The target is a DUF2190 family protein from Aestuariivirga sp.

Target sequence: MNNFVHEGHFLEVTAPYDVTSGDGLLRGALFGIATSWARQGETVSISTAGVFDLKRETDEHWEVGEPIYWDDAGKRFTREAKGAVMVGVAVSHTRGQDHPWVRGKLIGHAALQESRNDPT

Starting nanobody, numbered sequentially like the target: EVQLVESGGGLVQPGGSLRLSCTTSTSILILDGLGWYRQAPGKQRELVASIPRYTRIYYADSMKGRFTISRDNARNTVFLEMNNLTTEDTAVYYCNAEILSEDGYYEDYWGQGTQVTVSS

Predicted starting complex, target first:
Amino acid sequence: MNNFVHEGHFLEVTAPYDVTSGDGLLRGALFGIATSWARQGETVSISTAGVFDLKRETDEHWEVGEPIYWDDAGKRFTREAKGAVMVGVAVSHTRGQDHPWVRGKLIGHAALQESRNDPT
Amino acid sequence: EVQLVESGGGLVQPGGSLRLSCTTSTSILILDGLGWYRQAPGKQRELVASIPRYTRIYYADSMKGRFTISRDNARNTVFLEMNNLTTEDTAVYYCNAEILSEDGYYEDYWGQGTQVTVSS
């Protein structure tokens, strides 16, 4: 393949805000998990692919196959689609668990989600 | 089935320290999570600290800076080092292991617990 560069699992981006390892990072349609600490404006490597244990509020629950959204205003993963972008899919059920994460597979980007009030 | 055996509990004075140990019957390398929980009389069981398989260690906010979770993979042992103990830390401490099953549910395994009592 003469147009292949690399797998794209890790990308270097300018941090849009201060991050540390394990933080979600959204830049346009690009989403990943920061691999290190970086100040806003510095270069950081993000992981865009794979399965991660993603922080959740303990009162938010997923079933396997449900979408995981990133609320960039709150810097958190959420079940709530409104005001957020889809970034992954749950691969664990969370009911009956006390720990504050859900196992999720990243979809490799951020996707606009359909809304009940979307005119399209 | 995963069997867990806690040890290291006991009576300690306020300001004192204890190190809890938990030995597992299986390799801790195949577990999806390891953790310590505690339950005080009349209270709900609460997460103290957790080591997920592939991501950062979590501490409950009230334990940060005082408690340290660690593991010895070769001995299939997880530890909780507790420092600067207060009477509010009196509880039964439980070791937890979990495995994510193929259907996406966590299977949780618990030890019998070890009593920690902080009193003068």
């Amino acid at each position: 393949m003469n147009n292949f560069v690399h797998e794209g699992h890790f990308l270097e981006v300018t941090a849009p805000y201060d991050v540390t390892s394990g933080d979600g990072l959204l830049r346009g349609a690009l989403f990943g998990i920061a691999t290190s600490w970086a100040r806003q404006g510095e270069t950081v490597s993000i992981s865009t692919a794979g399965v991660f244990d993603l922080k959740r509020e303990t009162d938010e629950h997923w079933e396997v196959g449900e979408p995981i959204y990133w609320d960039d205003a709150g810097k958190r993963f959420t079940r709530e689609a409104k005001g957020a972008v889809m970034v992954g899919v749950a691969v664990s059920h969370t009911r009956g668990q006390d720990h504050p994460w859900v196992r999720g597979k990243l979809i490799g980007h951020a996707a606009l989600q359909e809304s009940r009030n979307d005119p399209t | 089935e995963v069997q867990l055996v806690e040890s290291g509990g006991g009576l300690v004075q306020p300001g004192g320290s204890l190190r809890l140990s938990c030995t597992t019957s299986t390799s801790i390398l195949i577990l999806d999570g390891l953790g310590w929980y505690r339950q005080a009389p009349g209270k709900q069981r609460e997460l103290v600290a957790s080591i997920p398989r592939y991501t950062r260690i979590y501490y409950a906010d009230s334990m940060k800076g005082r408690f340290t979770i660690s593991r010895d993979n070769a001995r299939n042992t997880v530890f909780l080092e507790m420092n600067n103990l207060t009477t509010e830390d009196t509880a039964v401490y439980y070791c937890n292991a979990e495995i994510l099953s193929e259907d996406g549910y966590y299977e949780d395994y618990w030890g019998q617990g070890t009593q920690v009592t902080v009193s003068s």

All structures and effects on binding described here are computed predictions that have not been tested experimentally.

## Step 1

P52L in CDR2 and E98R in CDR3 are introduced into the starting nanobody, which has no reliable pose and hence no assignable contacts. The model predicts impaired binding. The variant also lacks a dependable pose, so no structural reason can be given, and the parent is kept.

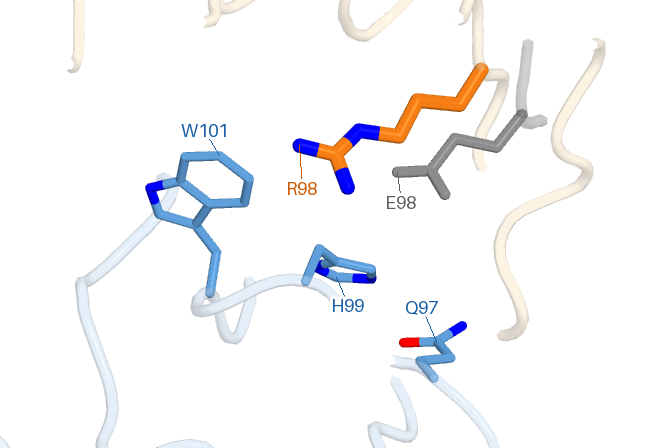
Binder E98R near target Q97, H99 and W101, with the old side chain gray, the new one orange and target residues blue. The close-ups each come from a single predicted structure, whose polar contacts are dashed; the discussion ignores those that don't recur across predictions.

## Step 2

T55S and Y58S shrink two CDR2 residues, while Y105I and D108K remove a ring and reverse a charge in CDR3. This form is predicted to grip the target less tightly. Its placement remains uncertain, and the mutations are dropped.

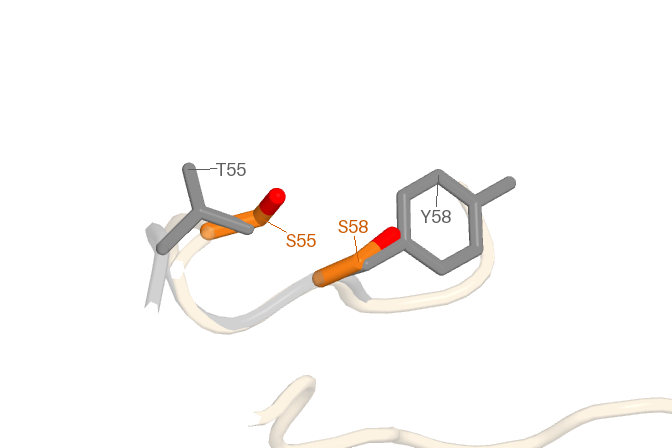
Binder T55S and Y58S, with no target residue close enough to draw.

## Step 3

D32N in CDR1, T55V in CDR2 and Y106Q in CDR3 are applied to the same parent. Following these mutations, the target is expected to be bound less well. No credible interface emerges to explain why, and the parent stands.

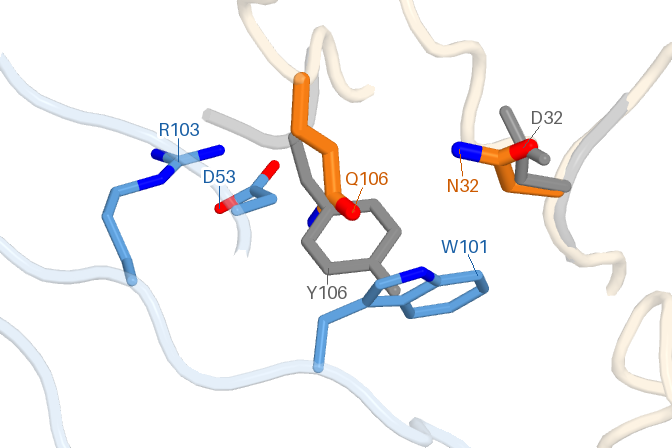
Binder Y106Q and D32N with target D53, W101 and R103.

## Step 4

D32Y, E98Y and D108T remove three acidic side chains from CDR1 and CDR3, alongside L100M. The calculation suggests poorer binding. The pose is still unresolved, and none is retained.

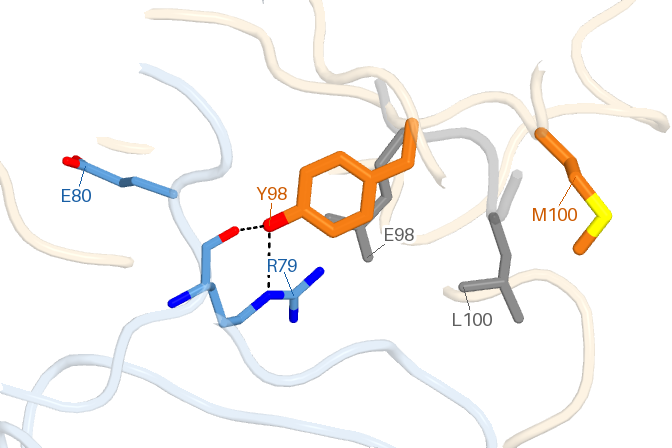
Binder E98Y and L100M with target R79 and E80.

## Step 5

G33I in CDR1 and P52L in CDR2 install two aliphatic side chains. Their predicted effect is a large boost in binding, and the variant becomes the parent.

A defined interface appears, with binder I33 against target H99 and W101, and binder L52 against target D53 and W101. The pair plausibly forms a hydrophobic seat for the tryptophan ring. P52L did not help alongside E98R in step 1, so I33 may be essential, although it is never tested alone.

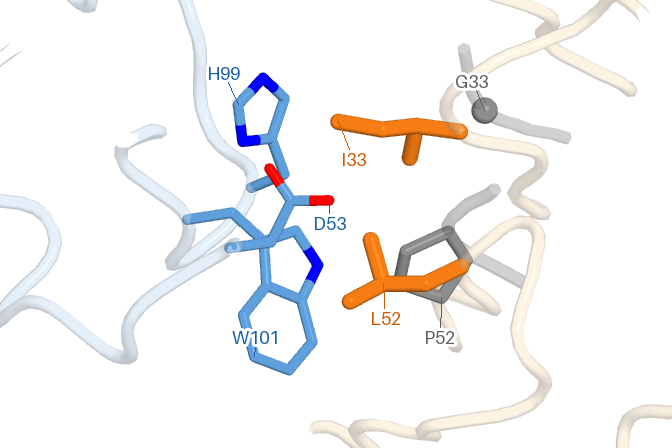
Binder P52L and G33I with target D53, H99 and W101.

## Step 6

T55N, R56N and I57T alter CDR2, together with E98R in CDR3. Binder T55 has no persistent contact, and I57 grazes target W101. Binder R56 lies against target G22 and W101, hydrogen-bonds to the G22 backbone and forms a salt bridge with D23. Binder E98 hydrogen-bonds to target H99. The variant is predicted to bind more strongly and is carried forward.

Binder R98 forms a salt bridge with target D98, hydrogen-bonds to Q97 and rests on H99. Framework Y37 and L47 gain contacts with target D98 and P100, respectively. These gains around the target loop may outweigh the lost R56 interactions and a lost hydrogen bond from binder D108 to target Q97. The three new CDR2 residues make little or no contact.

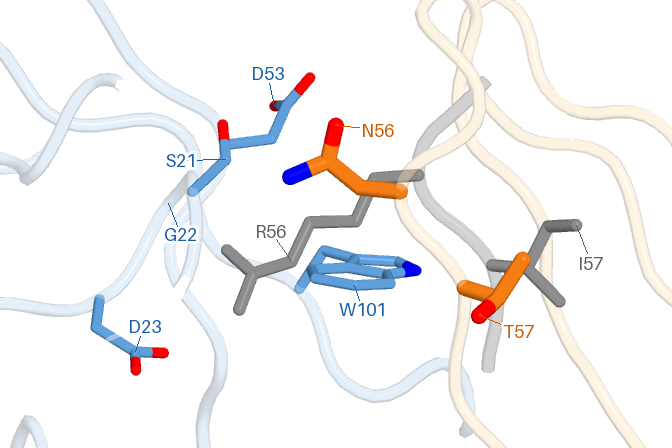
Binder R56N and I57T with target S21, G22, D23, D53 and W101.

## Step 7

L31F, Y54L and S101R change one residue in each CDR, none in steady contact with the target. The model indicates improved binding, and all three are kept. The new residues also stay clear of the target, and binder Y58 loses its packing against target K55, so the contacts do not explain the gain.

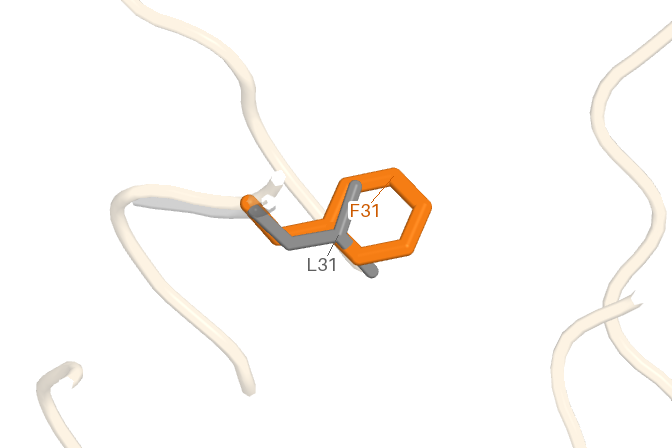
Binder L31F, with no target residue close enough to draw.

## Step 8

L52T shortens the side chain lying on target D53 and W101, and Y105G removes the ring lying on target H93. This form is predicted to grip the target far less tightly and is discarded. The pose becomes unreliable, plausibly because two separate patches lose packing at once.

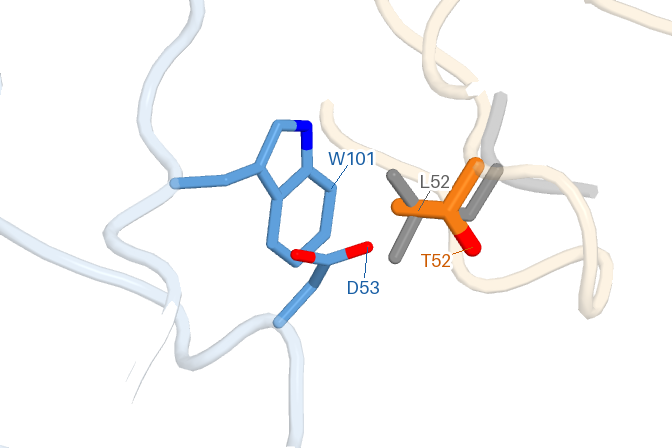
Binder L52T with target D53 and W101.

## Step 9

N56Y enlarges a residue that brushes target S21, G22, K55 and W101. L100K replaces a leucine packed against target S92 and R103. Following these mutations, the target is expected to be bound much less well, and the parent stays. No dependable pose remains. The lysine may be repelled by target R103, though the bulkier Y56 could also contribute.

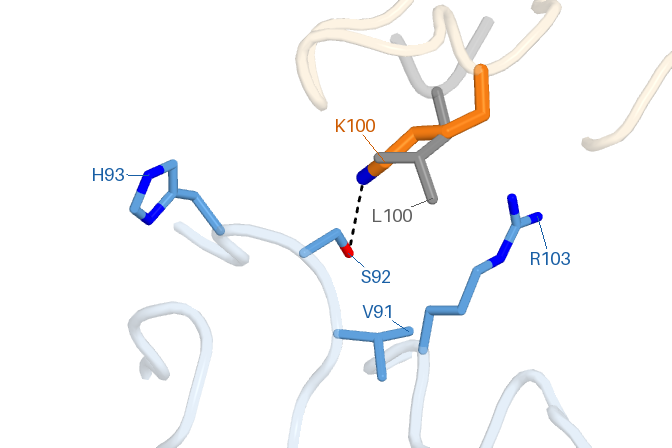
Binder L100K with target V91, S92, H93 and R103.

## Step 10

N56E and L100F revisit the same positions, joined by D103N at a binder residue that forms a backbone hydrogen bond with target H93. The calculation suggests much poorer binding, and the set is dropped.

Binder F100 still lies on target S92 and R103, but E56 only skims target W101 and N103 loses the hydrogen bond. Binder Y37, L47 and S50 exchange contacts with target D98 and P100 for contacts with H99. This suggests a less favorable seating of the target loop, which cannot be traced to one mutation.

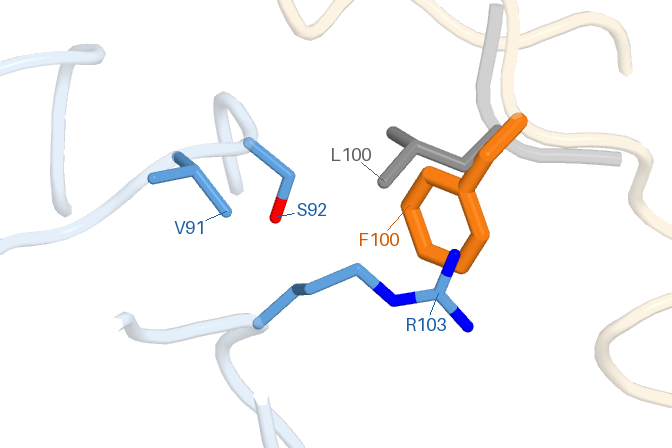
Binder L100F with target V91, S92 and R103.

## Step 11

L52A trims the leucine on target D53 and W101, while R98E reverses the charge of the residue engaging target Q97, D98 and H99. The modeled effect is a large reduction in binding, so neither is kept.

Binder A52 reaches the same partners with less surface. Binder E98 hydrogen-bonds to target H99, but the salt bridge is gone, as are the hydrogen bonds from binder Y37 to target D98 and from binder Y106 to target S92. Binder R53 also approaches target R103. Thinner packing and like-charge repulsion are both plausible causes.

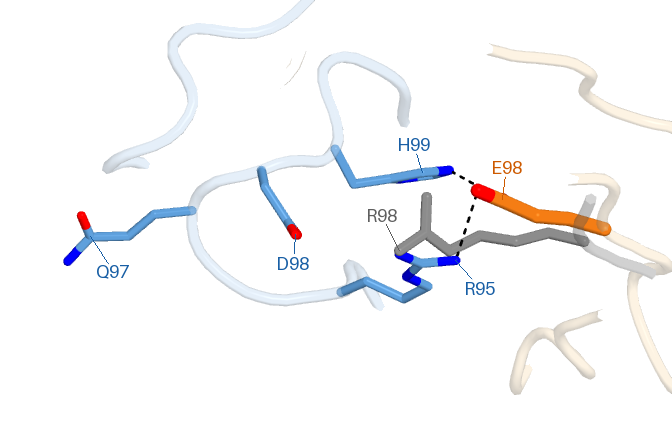
Binder R98E with target R95, Q97, D98 and H99.

## Step 12

T57S alters a residue in marginal contact with target K55 and W101. R98F replaces the arginine paired with target D98, and L100T shortens the leucine on target S92 and R103. The variant is predicted to bind far less strongly, and the parent is retained. The pose is no longer reliable, perhaps because polar contacts at binder position 98 and packing at 100 are lost together.

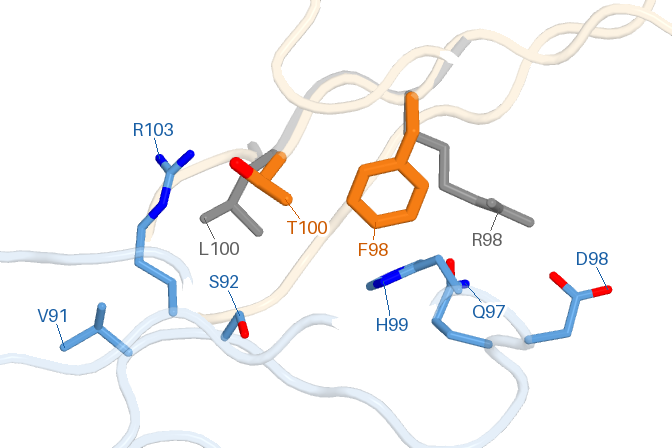
Binder L100T and R98F, overlaid on the parent's pose, with target V91, S92, Q97, D98, H99 and R103.

## Step 13

R98Y again replaces the arginine contacting target Q97, D98 and H99, and D108E lengthens a residue that grazes target Q97. The model predicts improved binding, and this variant becomes the parent.

Binder Y98 packs against target H99, while E108 remains peripheral. Binder Y37 trades its hydrogen bond to target D98 for one to the H99 backbone. Target H93 gains packing from binder Y106 but loses its hydrogen bond with binder D103. The salt bridge thus appears dispensable, with aromatic packing possibly compensating. The loss in step 12 may therefore owe more to L100T, or to phenylalanine's missing hydroxyl, than to the ring itself.

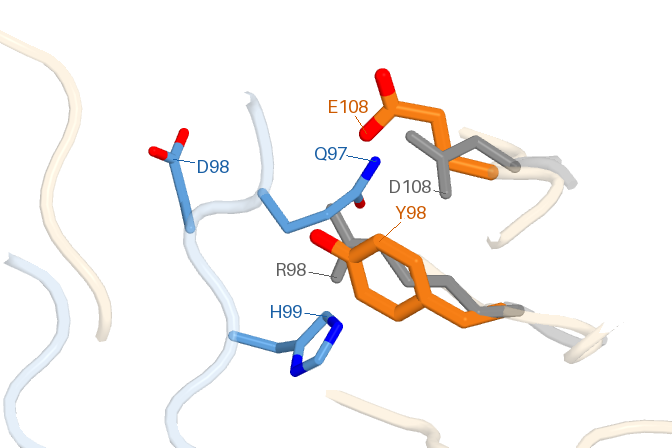
Binder R98Y and D108E with target Q97, D98 and H99.

## Step 14

L52G removes the side chain on target D53 and W101, and E108D shortens the residue brushing target Q97. This form is predicted to grip the target far less tightly and is not kept. Neither new residue makes steady contact, although binder D103 regains its hydrogen bond to target H93. Since earlier parents tolerate D108, the missing leucine is the likelier cause.

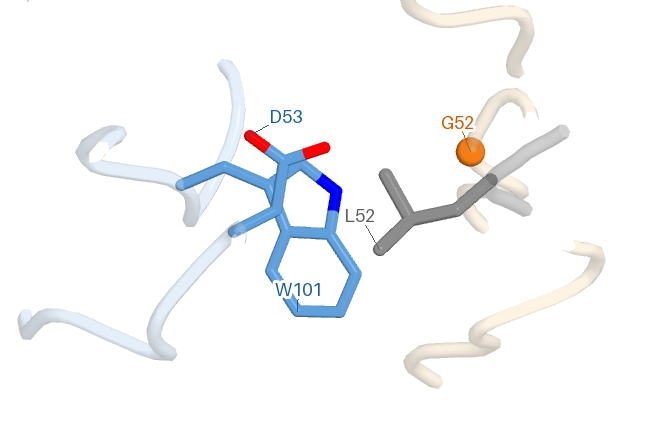
Binder L52G with target D53 and W101.

## Step 15

S50I replaces a CDR2 serine that lies against target P100 and W101 and hydrogen-bonds to the latter. Y58H shrinks a ring covering target K55, P100 and W101. Following these mutations, the target is expected to be bound much less well, and the parent stands. The pose becomes uncertain. Isoleucine cannot form a side-chain hydrogen bond and may crowd the site, while histidine offers less packing surface.

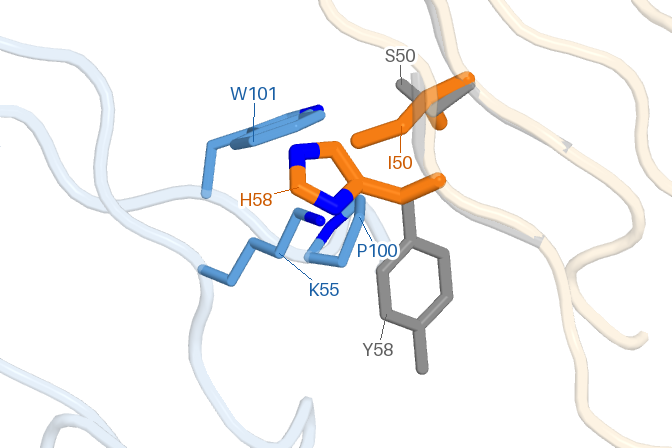
Binder Y58H and S50I, overlaid on the parent's pose, with target K55, P100 and W101.

## Step 16

S50T and L52V place β-branched residues at two positions contacting target W101. T57I and D103Y alter residues that graze target K55 and W101, and V64 and H93, respectively. The calculation suggests much poorer binding, and the set is discarded. No reliable pose remains. Disturbed packing around the tryptophan is plausible, but the four effects cannot be separated.

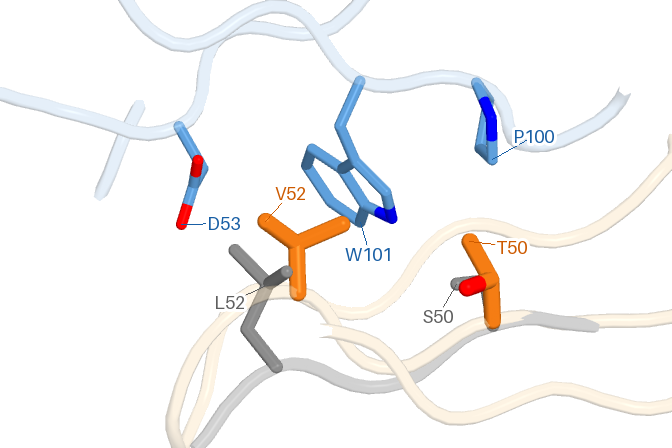
Binder L52V and S50T, overlaid on the parent's pose, with target D53, P100 and W101.

## Final design and target preferences

The best design comes from step 13 and is predicted to bind far better than the starting nanobody. It carries L31F, G33I, P52L, Y54L, T55N, R56N, I57T, E98Y, S101R and D108E.

Final sequence: EVQLVESGGGLVQPGGSLRLSCTTSTSILIFDILGWYRQAPGKQRELVASILRLNNTYYADSMKGRFTISRDNARNTVFLEMNNLTTEDTAVYYCNAYILREDGYYEEYWGQGTQVTVSS

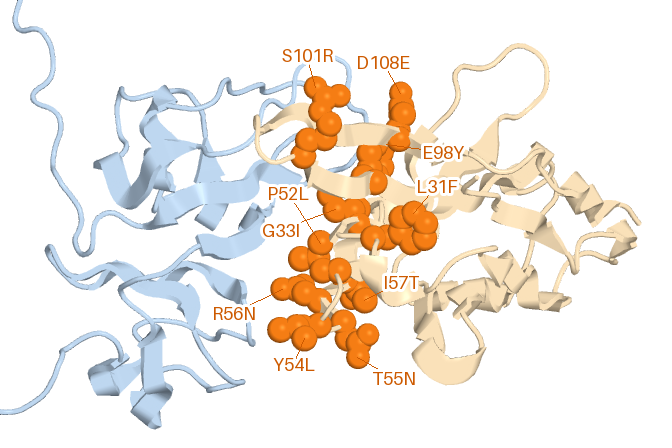
The final complex, with the target pale blue, the binder pale orange and side chains that differ from the start as orange spheres.

The predictions favor enclosing target H99, P100 and W101 with aliphatic binder residues I33, L47 and L52, aromatic Y58 and Y98, and a small hydrogen-bonding S50. Framework Y37 adds hydrogen bonds to the backbone of target D98 and H99. At binder position 98, the best design has tyrosine, although arginine also supports a defined interface.

At a second patch, the models favor binder L100 against target S92 and R103, with acidic binder D32 pairing with that arginine. Binder Y105 and Y106 cover target H93, Y106 hydrogen-bonds to target S92, and binder G104 forms a backbone hydrogen bond with H93.

The predictions argue against shortening binder L52, replacing L100, enlarging S50, shrinking Y58 or Y105, and placing positive charge near target R103. Each warning rests on combined mutations, and the evidence recurs most often at positions 52 and 100.